The target was a DUF1320 domain-containing protein from Desulfurobacteriaceae. Its binding site was a largely helical surface edged by loops, with hydrophobic side chains in the middle and charged ones around them. The binder was a 94-residue helical minibinder.

Target sequence: MTEFISIEDFEDSPVSVDEKAIERGNLYAERVLSKLGIPSSQFSQLKDNPHLKELARTYALYVTVIDYYTGDGNESEYNEKVKAYKELLKNIESSITLESLGITTGGTSVGFASFPIRRG

Starting binder sequence: QSSEELEEIIVKFMKEMRKKYSKERRGISPELRERIFRLFKEMLNLARKLKSPYALTDIPLLFLMFFDADSEKAAKAIEKMAERKAERLKKKLQ

In silico complex, binder last:
Amino acid sequence: MTEFISIEDFEDSPVSVDEKAIERGNLYAERVLSKLGIPSSQFSQLKDNPHLKELARTYALYVTVIDYYTGDGNESEYNEKVKAYKELLKNIESSITLESLGITTGGTSVGFASFPIRRG
Amino acid sequence: QSSEELEEIIVKFMKEMRKKYSKERRGISPELRERIFRLFKEMLNLARKLKSPYALTDIPLLFLMFFDADSEKAAKAIEKMAERKAERLKKKLQ
Repeated sequence: MTEFISIEDFEDSPVSVDEKAIERGNLYAERVLSKLGIPSSQFSQLKDNPHLKELARTYALYVTVIDYYTGDGNESEYNEKVKAYKELLKNIESSITLESLGITTGGTSVGFASFPIRRG
Repeated sequence: QSSEELEEIIVKFMKEMRKKYSKERRGISPELRERIFRLFKEMLNLARKLKSPYALTDIPLLFLMFFDADSEKAAKAIEKMAERKAERLKKKLQ
């Protein structure tokens, strides 16, 4: 698993996160890269990318706050907060593209110089 | 560029959450509520000047925690967290 974030990324954060939340944030960032068609062998080359770190960190904080709330919260307000955070994450995720990651796709051909091509 | 796009996302989030919070909440005085909103706006301005993505994404978290506060004690705890965050951001700007 690629470590886009670690505990050092939360030094100034408003809440403490645990290793499980960090792991879930890193996995979420990997899932976004997989959706873009980036092979897992390339993930470590992107570990310092600021957009991916922002996404992974925001996700880790989101799951930390949601897990804390589910114990005693008002269910209607809980659902509204979950929706608000999911929209925030979606908006951040939408800024992550092959272009914003600095990955060239090569005109009309597949950018196989950076990625393996599967037989179809 | 990407910092400007993230800032717009955060501002939209803050506006939407403030509309939902504008309704009266039991146990939290209007004075405390307004102090906390001023701190959030101050943090946004500081994060913008620093061009710090982490400072920007911390704001929605604090906003959500404040929206979740159901007592004066809980809201005051959030105020202290926001004050410490704002002070750290000010020190980074020197």

The binder's first helix lay along target A84, L88, N91 and I92. Its third helix crossed target R57, L61 and V65 and the loop carrying P14, while its fourth offered basic side chains to target D12. Every structure and effect on binding described here is a computed estimate, presumably a reasonable one, and none was measured. Each variant was built on and compared with the reference, the best design up to that point, and all replacements were in the binder.

D58E, in the third helix, was predicted to bind much more weakly than the starting design. The aspartate had rested against target P14 and formed a salt bridge with target R57, whereas the glutamate variant could not be placed reliably on the target. Glutamate keeps the charge but is one methylene longer, so this spot probably demanded a precise reach.

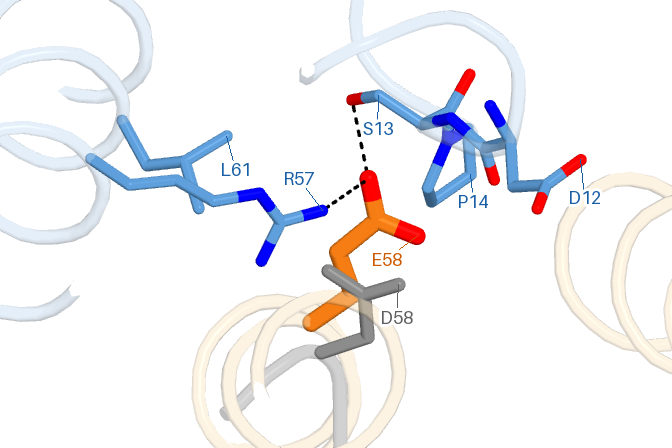
Binder D58E near target D12, P14 and R57, with the old side chain gray, the new one orange and target residues blue. Each close-up shows one of several predicted models, with close polar atoms joined by dashes; the text counts only contacts that most of the models share.

E16R, in the first helix, left predicted affinity about where it was, and the reference stood. The glutamate had sat close to the like charge of target E87, and arginine turned that encounter into a salt bridge. An exposed ion pair competes with water, which may be why it earned so little.

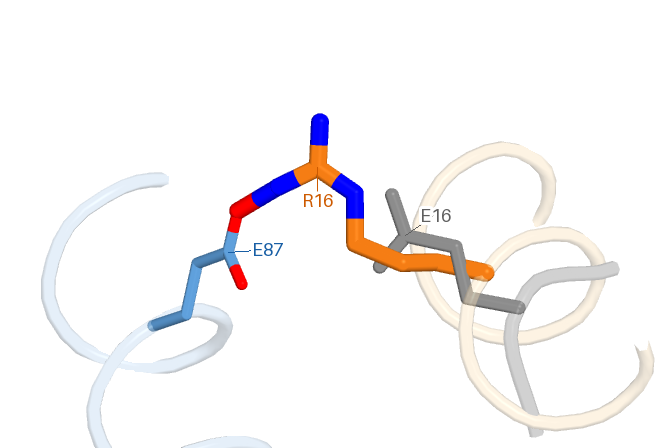
Binder E16R beside target E87.

E16V was expected to reduce affinity. Valine removed the like-charge pairing but made no lasting contact of its own. Binder L61 gained target Y85, while binder F13 lost target L88. Unlike glutamate and arginine, valine is β-branched and a modest helix former, so it may have unsettled the neighboring packing.

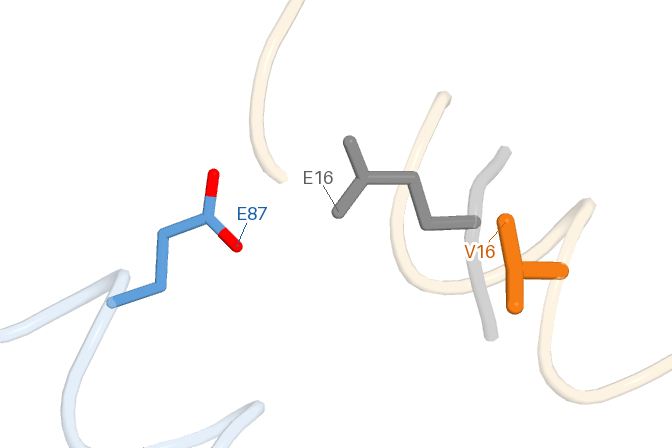
Binder E16V with target E87.

D70K+K91R was predicted to bind more tightly and became the reference. Position 70 lay in the loop after the third helix and position 91 in the fourth helix, and neither consistently touched the target before or after. Elsewhere, binder E24 took over from binder D68 as the salt-bridge partner of target K81, and binder T57 gained a hydrogen bond to target R57. Added positive charge may have suited this acidic target, but the two replacements were never separated, so neither could be credited.

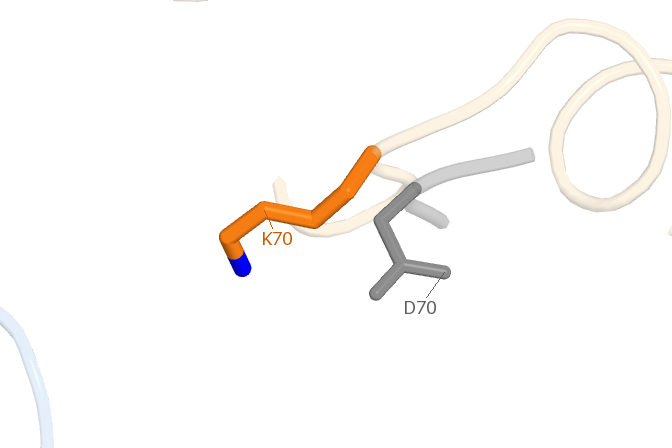
Binder D70K, with no target residue near enough to be drawn.

With Y54T, in the third helix, expected affinity fell sharply. The tyrosine had lain against target D9 and R57 and hydrogen-bonded to D9. Threonine stayed against R57 and made backbone hydrogen bonds with target E54 and R57, but no longer reached D9. Binder Y21 and E24 also let go of target K81, which returned to binder D68. In this reference, the short side chain apparently could not make up for what was lost.

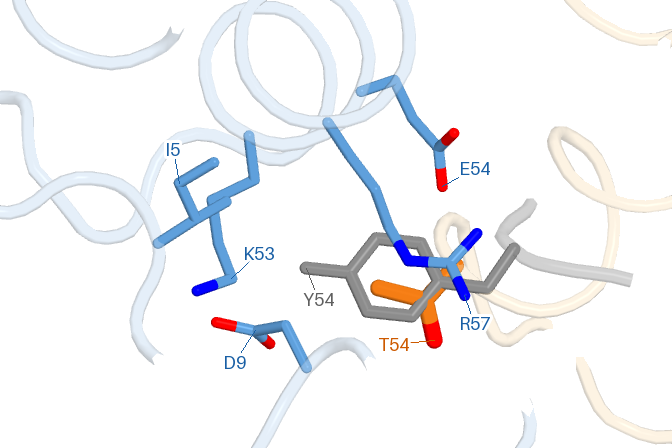
Binder Y54T among target D9, K53, E54 and R57.

F13T was also predicted to bind far more weakly. This first-helix phenylalanine had covered target A84, Y85 and L88. Threonine retained only L88 and added a hydrogen bond to target N91, while binder I9 came away from target I92. A small polar group was probably a poor exchange for a ring that buried so much nonpolar surface.

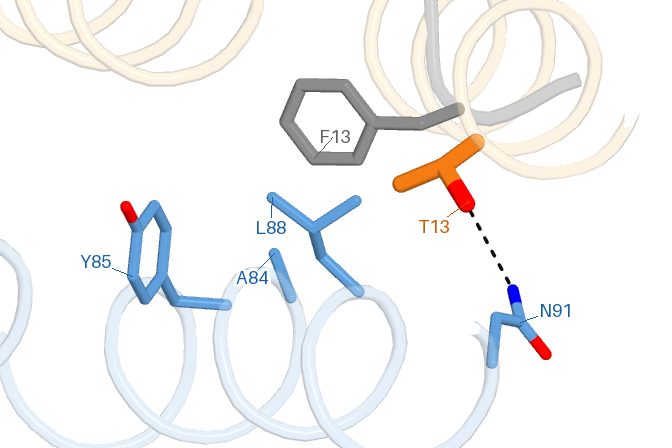
Binder F13T facing target A84, Y85, L88 and N91.

For K85R, in the fourth helix, the prediction was a large loss of affinity. The lysine had donated a hydrogen bond to the backbone of target D12, and with arginine no dependable binding arrangement emerged. Since the charge was conserved, the broad, flat guanidinium group may simply not have fitted where the compact amine did.

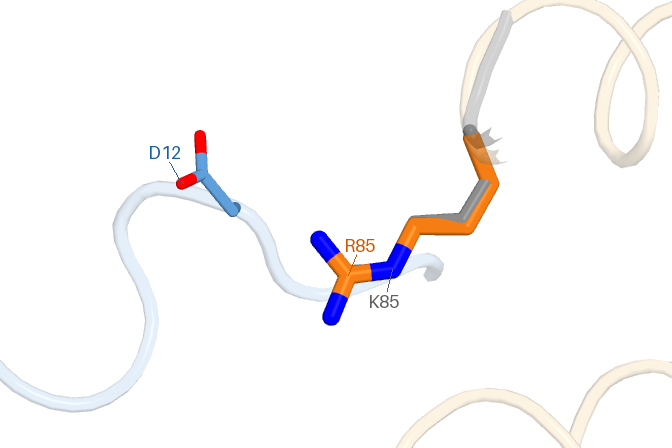
Binder K85R near target D12, with the variant laid onto the earlier design's pose.

E5K, near the start of the first helix, was expected to reduce affinity. The glutamate had only grazed target S95, and lysine held no regular contact. Farther off, the hydrogen bond from binder T57 to target R57 disappeared. The local contacts explained little, though acidic residues generally stabilize the amino end of a helix better than basic ones.

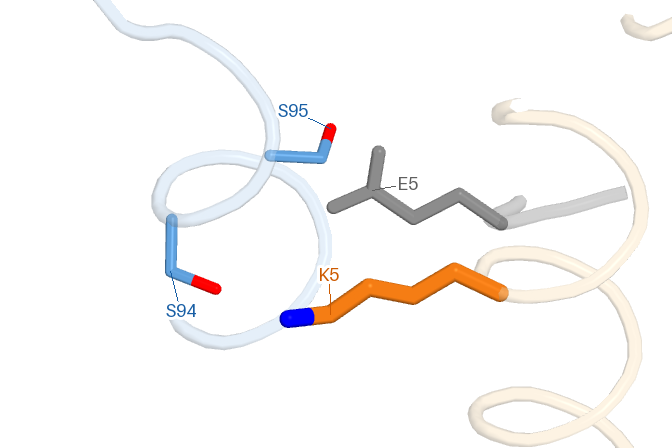
Binder E5K near target S94 and S95.

S2E gave a design predicted to bind more weakly. At the binder's amino terminus, serine had just brushed target H51, and glutamate settled against it. However, binder I9 lost target I92, and target K81 again exchanged binder Y21 and E24 for D68. The new contact at the edge may have come at the price of a shifted first helix.

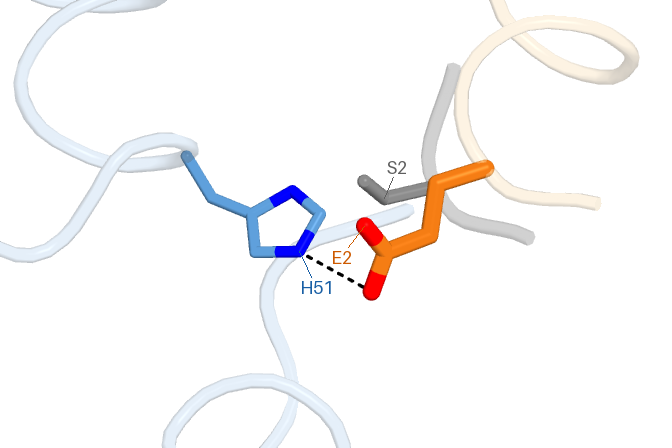
Binder S2E beside target H51.

F13V+L61Q was expected to reduce affinity severely. Binder F13 had covered the patch around target L88, and binder L61, in the third helix, had touched target P14, V15, L61 and V65. The variant had no trustworthy docked structure. Shrinking one hydrophobic residue while making another polar plausibly undermined the core, but their shares of the damage could not be told apart.

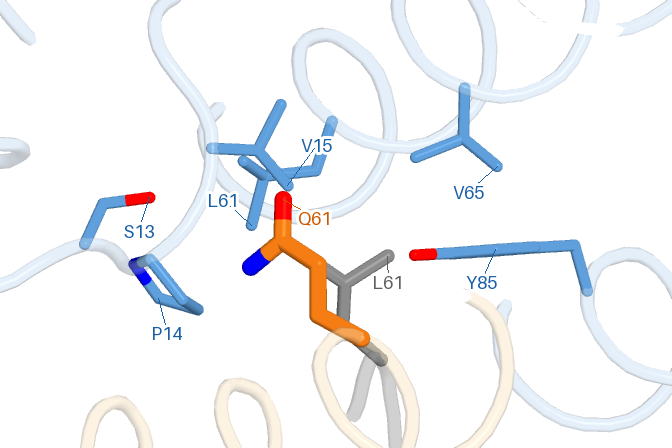
Binder L61Q, one of the paired replacements, among target P14, V15, L61, V65 and Y85.

Y54F was predicted to bind much more weakly. Phenylalanine still lay against target D9 and R57 and also reached target K53, but without a hydroxyl it could not hydrogen-bond to D9. Binder L61 also lost target V15. A wholly nonpolar ring seemed ill-suited to these charged surroundings, at least in this reference.

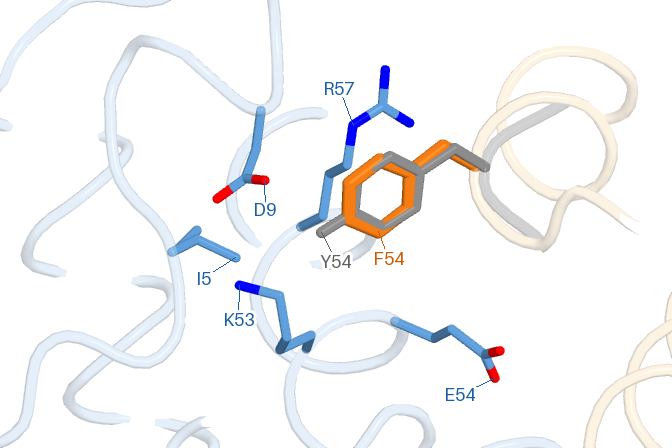
Binder Y54F among target D9, K53, E54 and R57.

L61A was expected to enhance affinity, and it was carried forward as the reference. Alanine gave up the leucine's contacts with target P14, V15 and V65, keeping only target L61. In return, binder M17 reached target A84, binder K20 lay against target E80, and binder Y54 added a backbone hydrogen bond with target R57, although binder Y21 and E24 left target K81. The leucine may have been too bulky, with the small, nonpolar alanine letting the helices settle more comfortably.

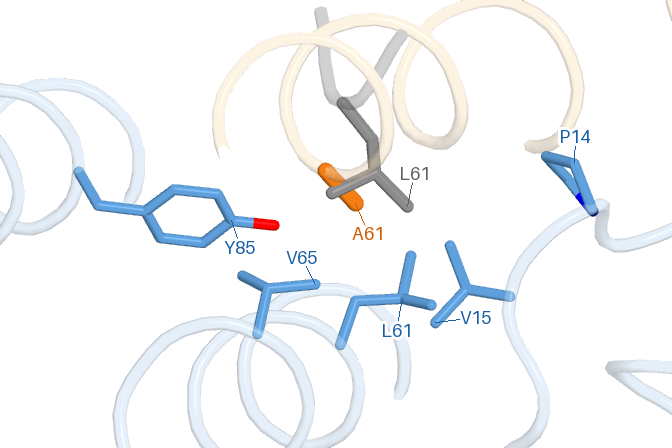
Binder L61A facing target P14, V15, L61, V65 and Y85.

F13T, now in the reference carrying A61, was predicted to bind more weakly, though by less than before. Threonine touched target A84 but lost target Y85 and L88. Binder I10 moved onto L88, perhaps compensating in part, while binder D58 and K85 lost contact with target S13 and P14, respectively. Both backgrounds thus pointed to a need for a large hydrophobe here.

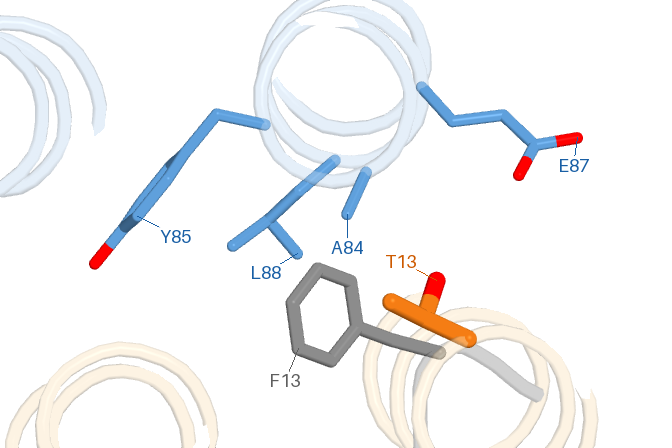
Binder F13T beside target A84, Y85, E87 and L88.

A74E made no appreciable difference to predicted affinity and was not kept. Neither side chain at this fourth-helix position engaged the target. Small changes elsewhere seemed to cancel, with binder A61 gaining target V65 and binder M65 losing target Y69.

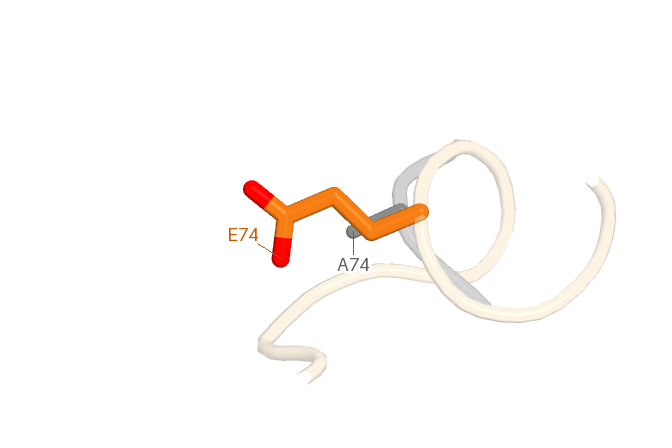
Binder A74E, with no target residue within drawing range.

Q1S was likewise expected to bind about as well as the reference, which stayed in place. The terminal glutamine had skimmed target P50 and H51, and serine made no persistent contact. Such a glancing touch from a chain end probably contributed little.

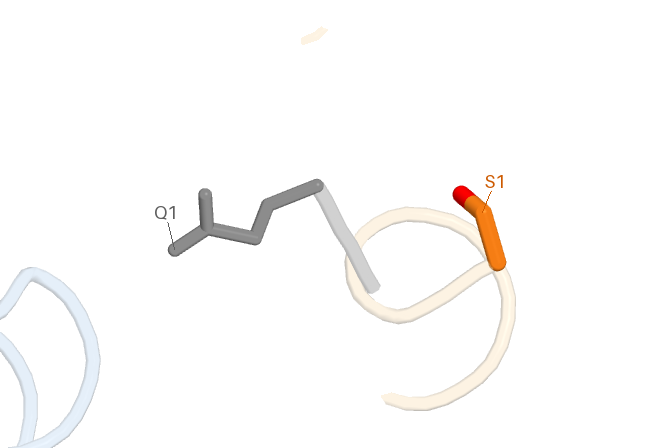
Binder Q1S, with the old binder laid onto the new pose and no target residue close enough to show.

Y54T, repeated in this newer reference, left expected affinity essentially unchanged and was not adopted. Threonine again lost target D9 and stayed against target R57. This time, however, binder S2 hydrogen-bonded to target E54, binder E5 did so to target S95, and binder L6 met target E54. These gains may have offset the missing tyrosine. The two references differed only by L61A, so a replacement's predicted cost could depend strongly on another position.

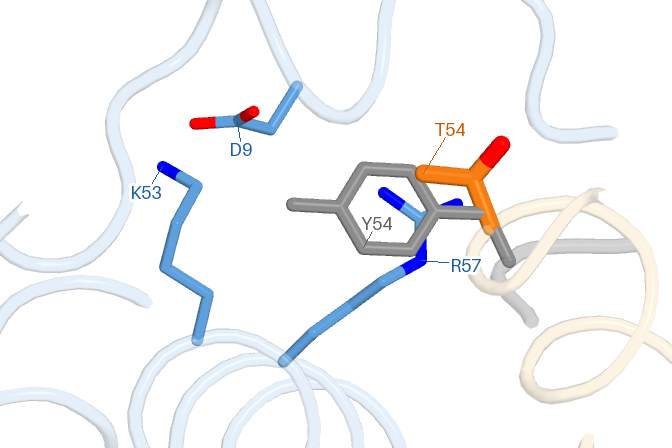
Binder Y54T with target D9, K53 and R57.

R25Y+F67L had little effect on predicted binding, and the reference was retained. Binder R25, in a loop, had formed a salt bridge with target E77, and binder F67, late in the third helix, had leaned on target E77 and K81. Neither new residue held on to the target, while binder M17 picked up target K81 and binder I9 reached target L88. These rim contacts appeared dispensable or easily replaced.

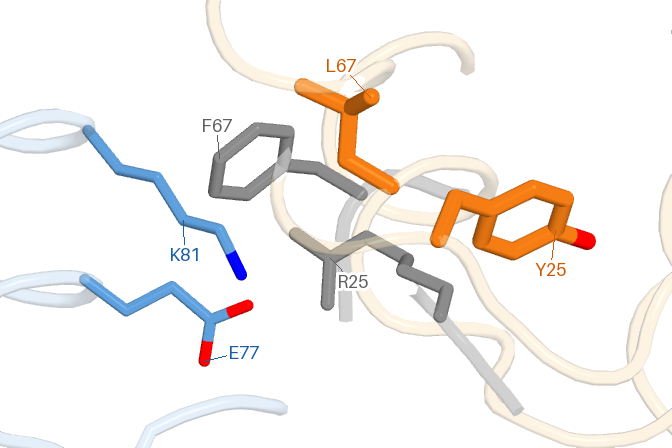
Binder R25Y+F67L with target E77 and K81.

D68L, at the end of the third helix, was predicted to bind more tightly and became the reference. The aspartate had touched target Y69, G71 and K81 and formed a salt bridge with K81. Leucine gave up that bridge and G71 but nestled among target Y69, Y78 and K81. Binder P60, L64 and M65 also gained target Y85, Y62 and Y68, respectively, although L64 lost target I66 and K81. Aromatic rings and a lysine's aliphatic stem probably made this pocket better suited to a hydrophobe than to a carboxylate.

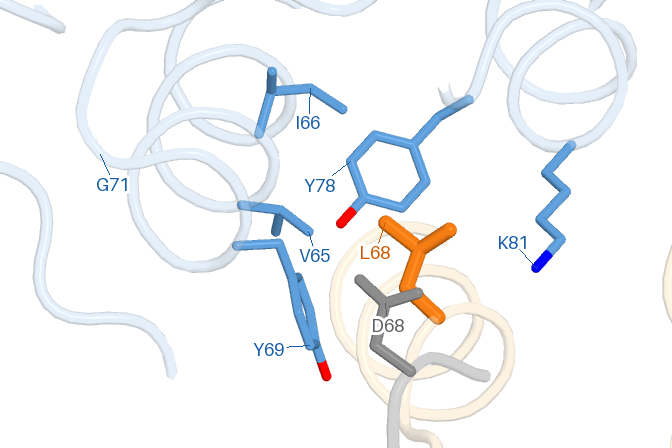
Binder D68L among target V65, Y69, Y78 and K81.

The best design overall therefore carried L61A+D68L+D70K+K91R. It was predicted to bind far more tightly than the start, with a confidently modelled interface in which binder K70 now formed a salt bridge with target E77.

Final binder sequence: QSSEELEEIIVKFMKEMRKKYSKERRGISPELRERIFRLFKEMLNLARKLKSPYALTDIPALFLMFFLAKSEKAAKAIEKMAERKAERLKRKLQ

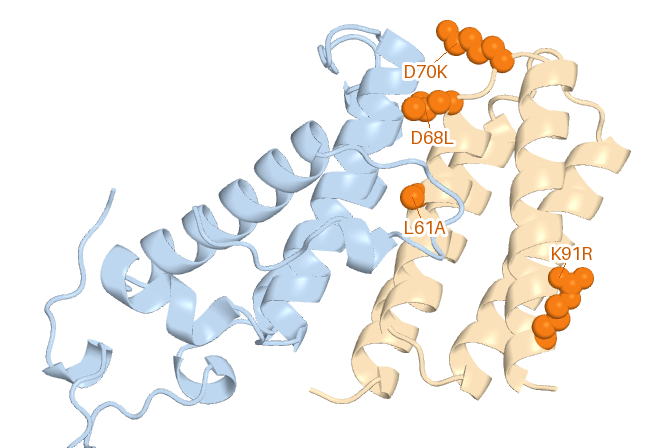
The whole final complex, with the target pale blue, the binder pale orange and the side chains that differ from the start as orange spheres.

Taken together, the predictions favored a hydrophobic core with carefully sized side chains. Binder position 13 did best with a large aromatic ring over target A84, Y85 and L88, position 61 with a small alanine against target L61, and position 68 with leucine between target Y69, Y78 and K81. Binder L6, I9, P60, L62, L64 and M65 completed the modelled nonpolar face, though they were never varied.

At the polar end of the site, the predictions favored aspartate at binder position 58 for target R57 and lysine at 85 for target D12, which binder R88 and K92 also engaged. Tyrosine at 54, hydrogen-bonded to target D9, was the safest choice, with threonine tolerated only alongside A61. The pair K70 and R91 was favored as a unit.

The predictions argued against even conservative swaps at binder positions 58 and 85, and against a small polar residue at 13, phenylalanine at 54, valine at 16, lysine at 5 and glutamate at 2. An extra salt bridge or contact at the rim did not by itself improve expected affinity, and fit within the core appeared to matter more.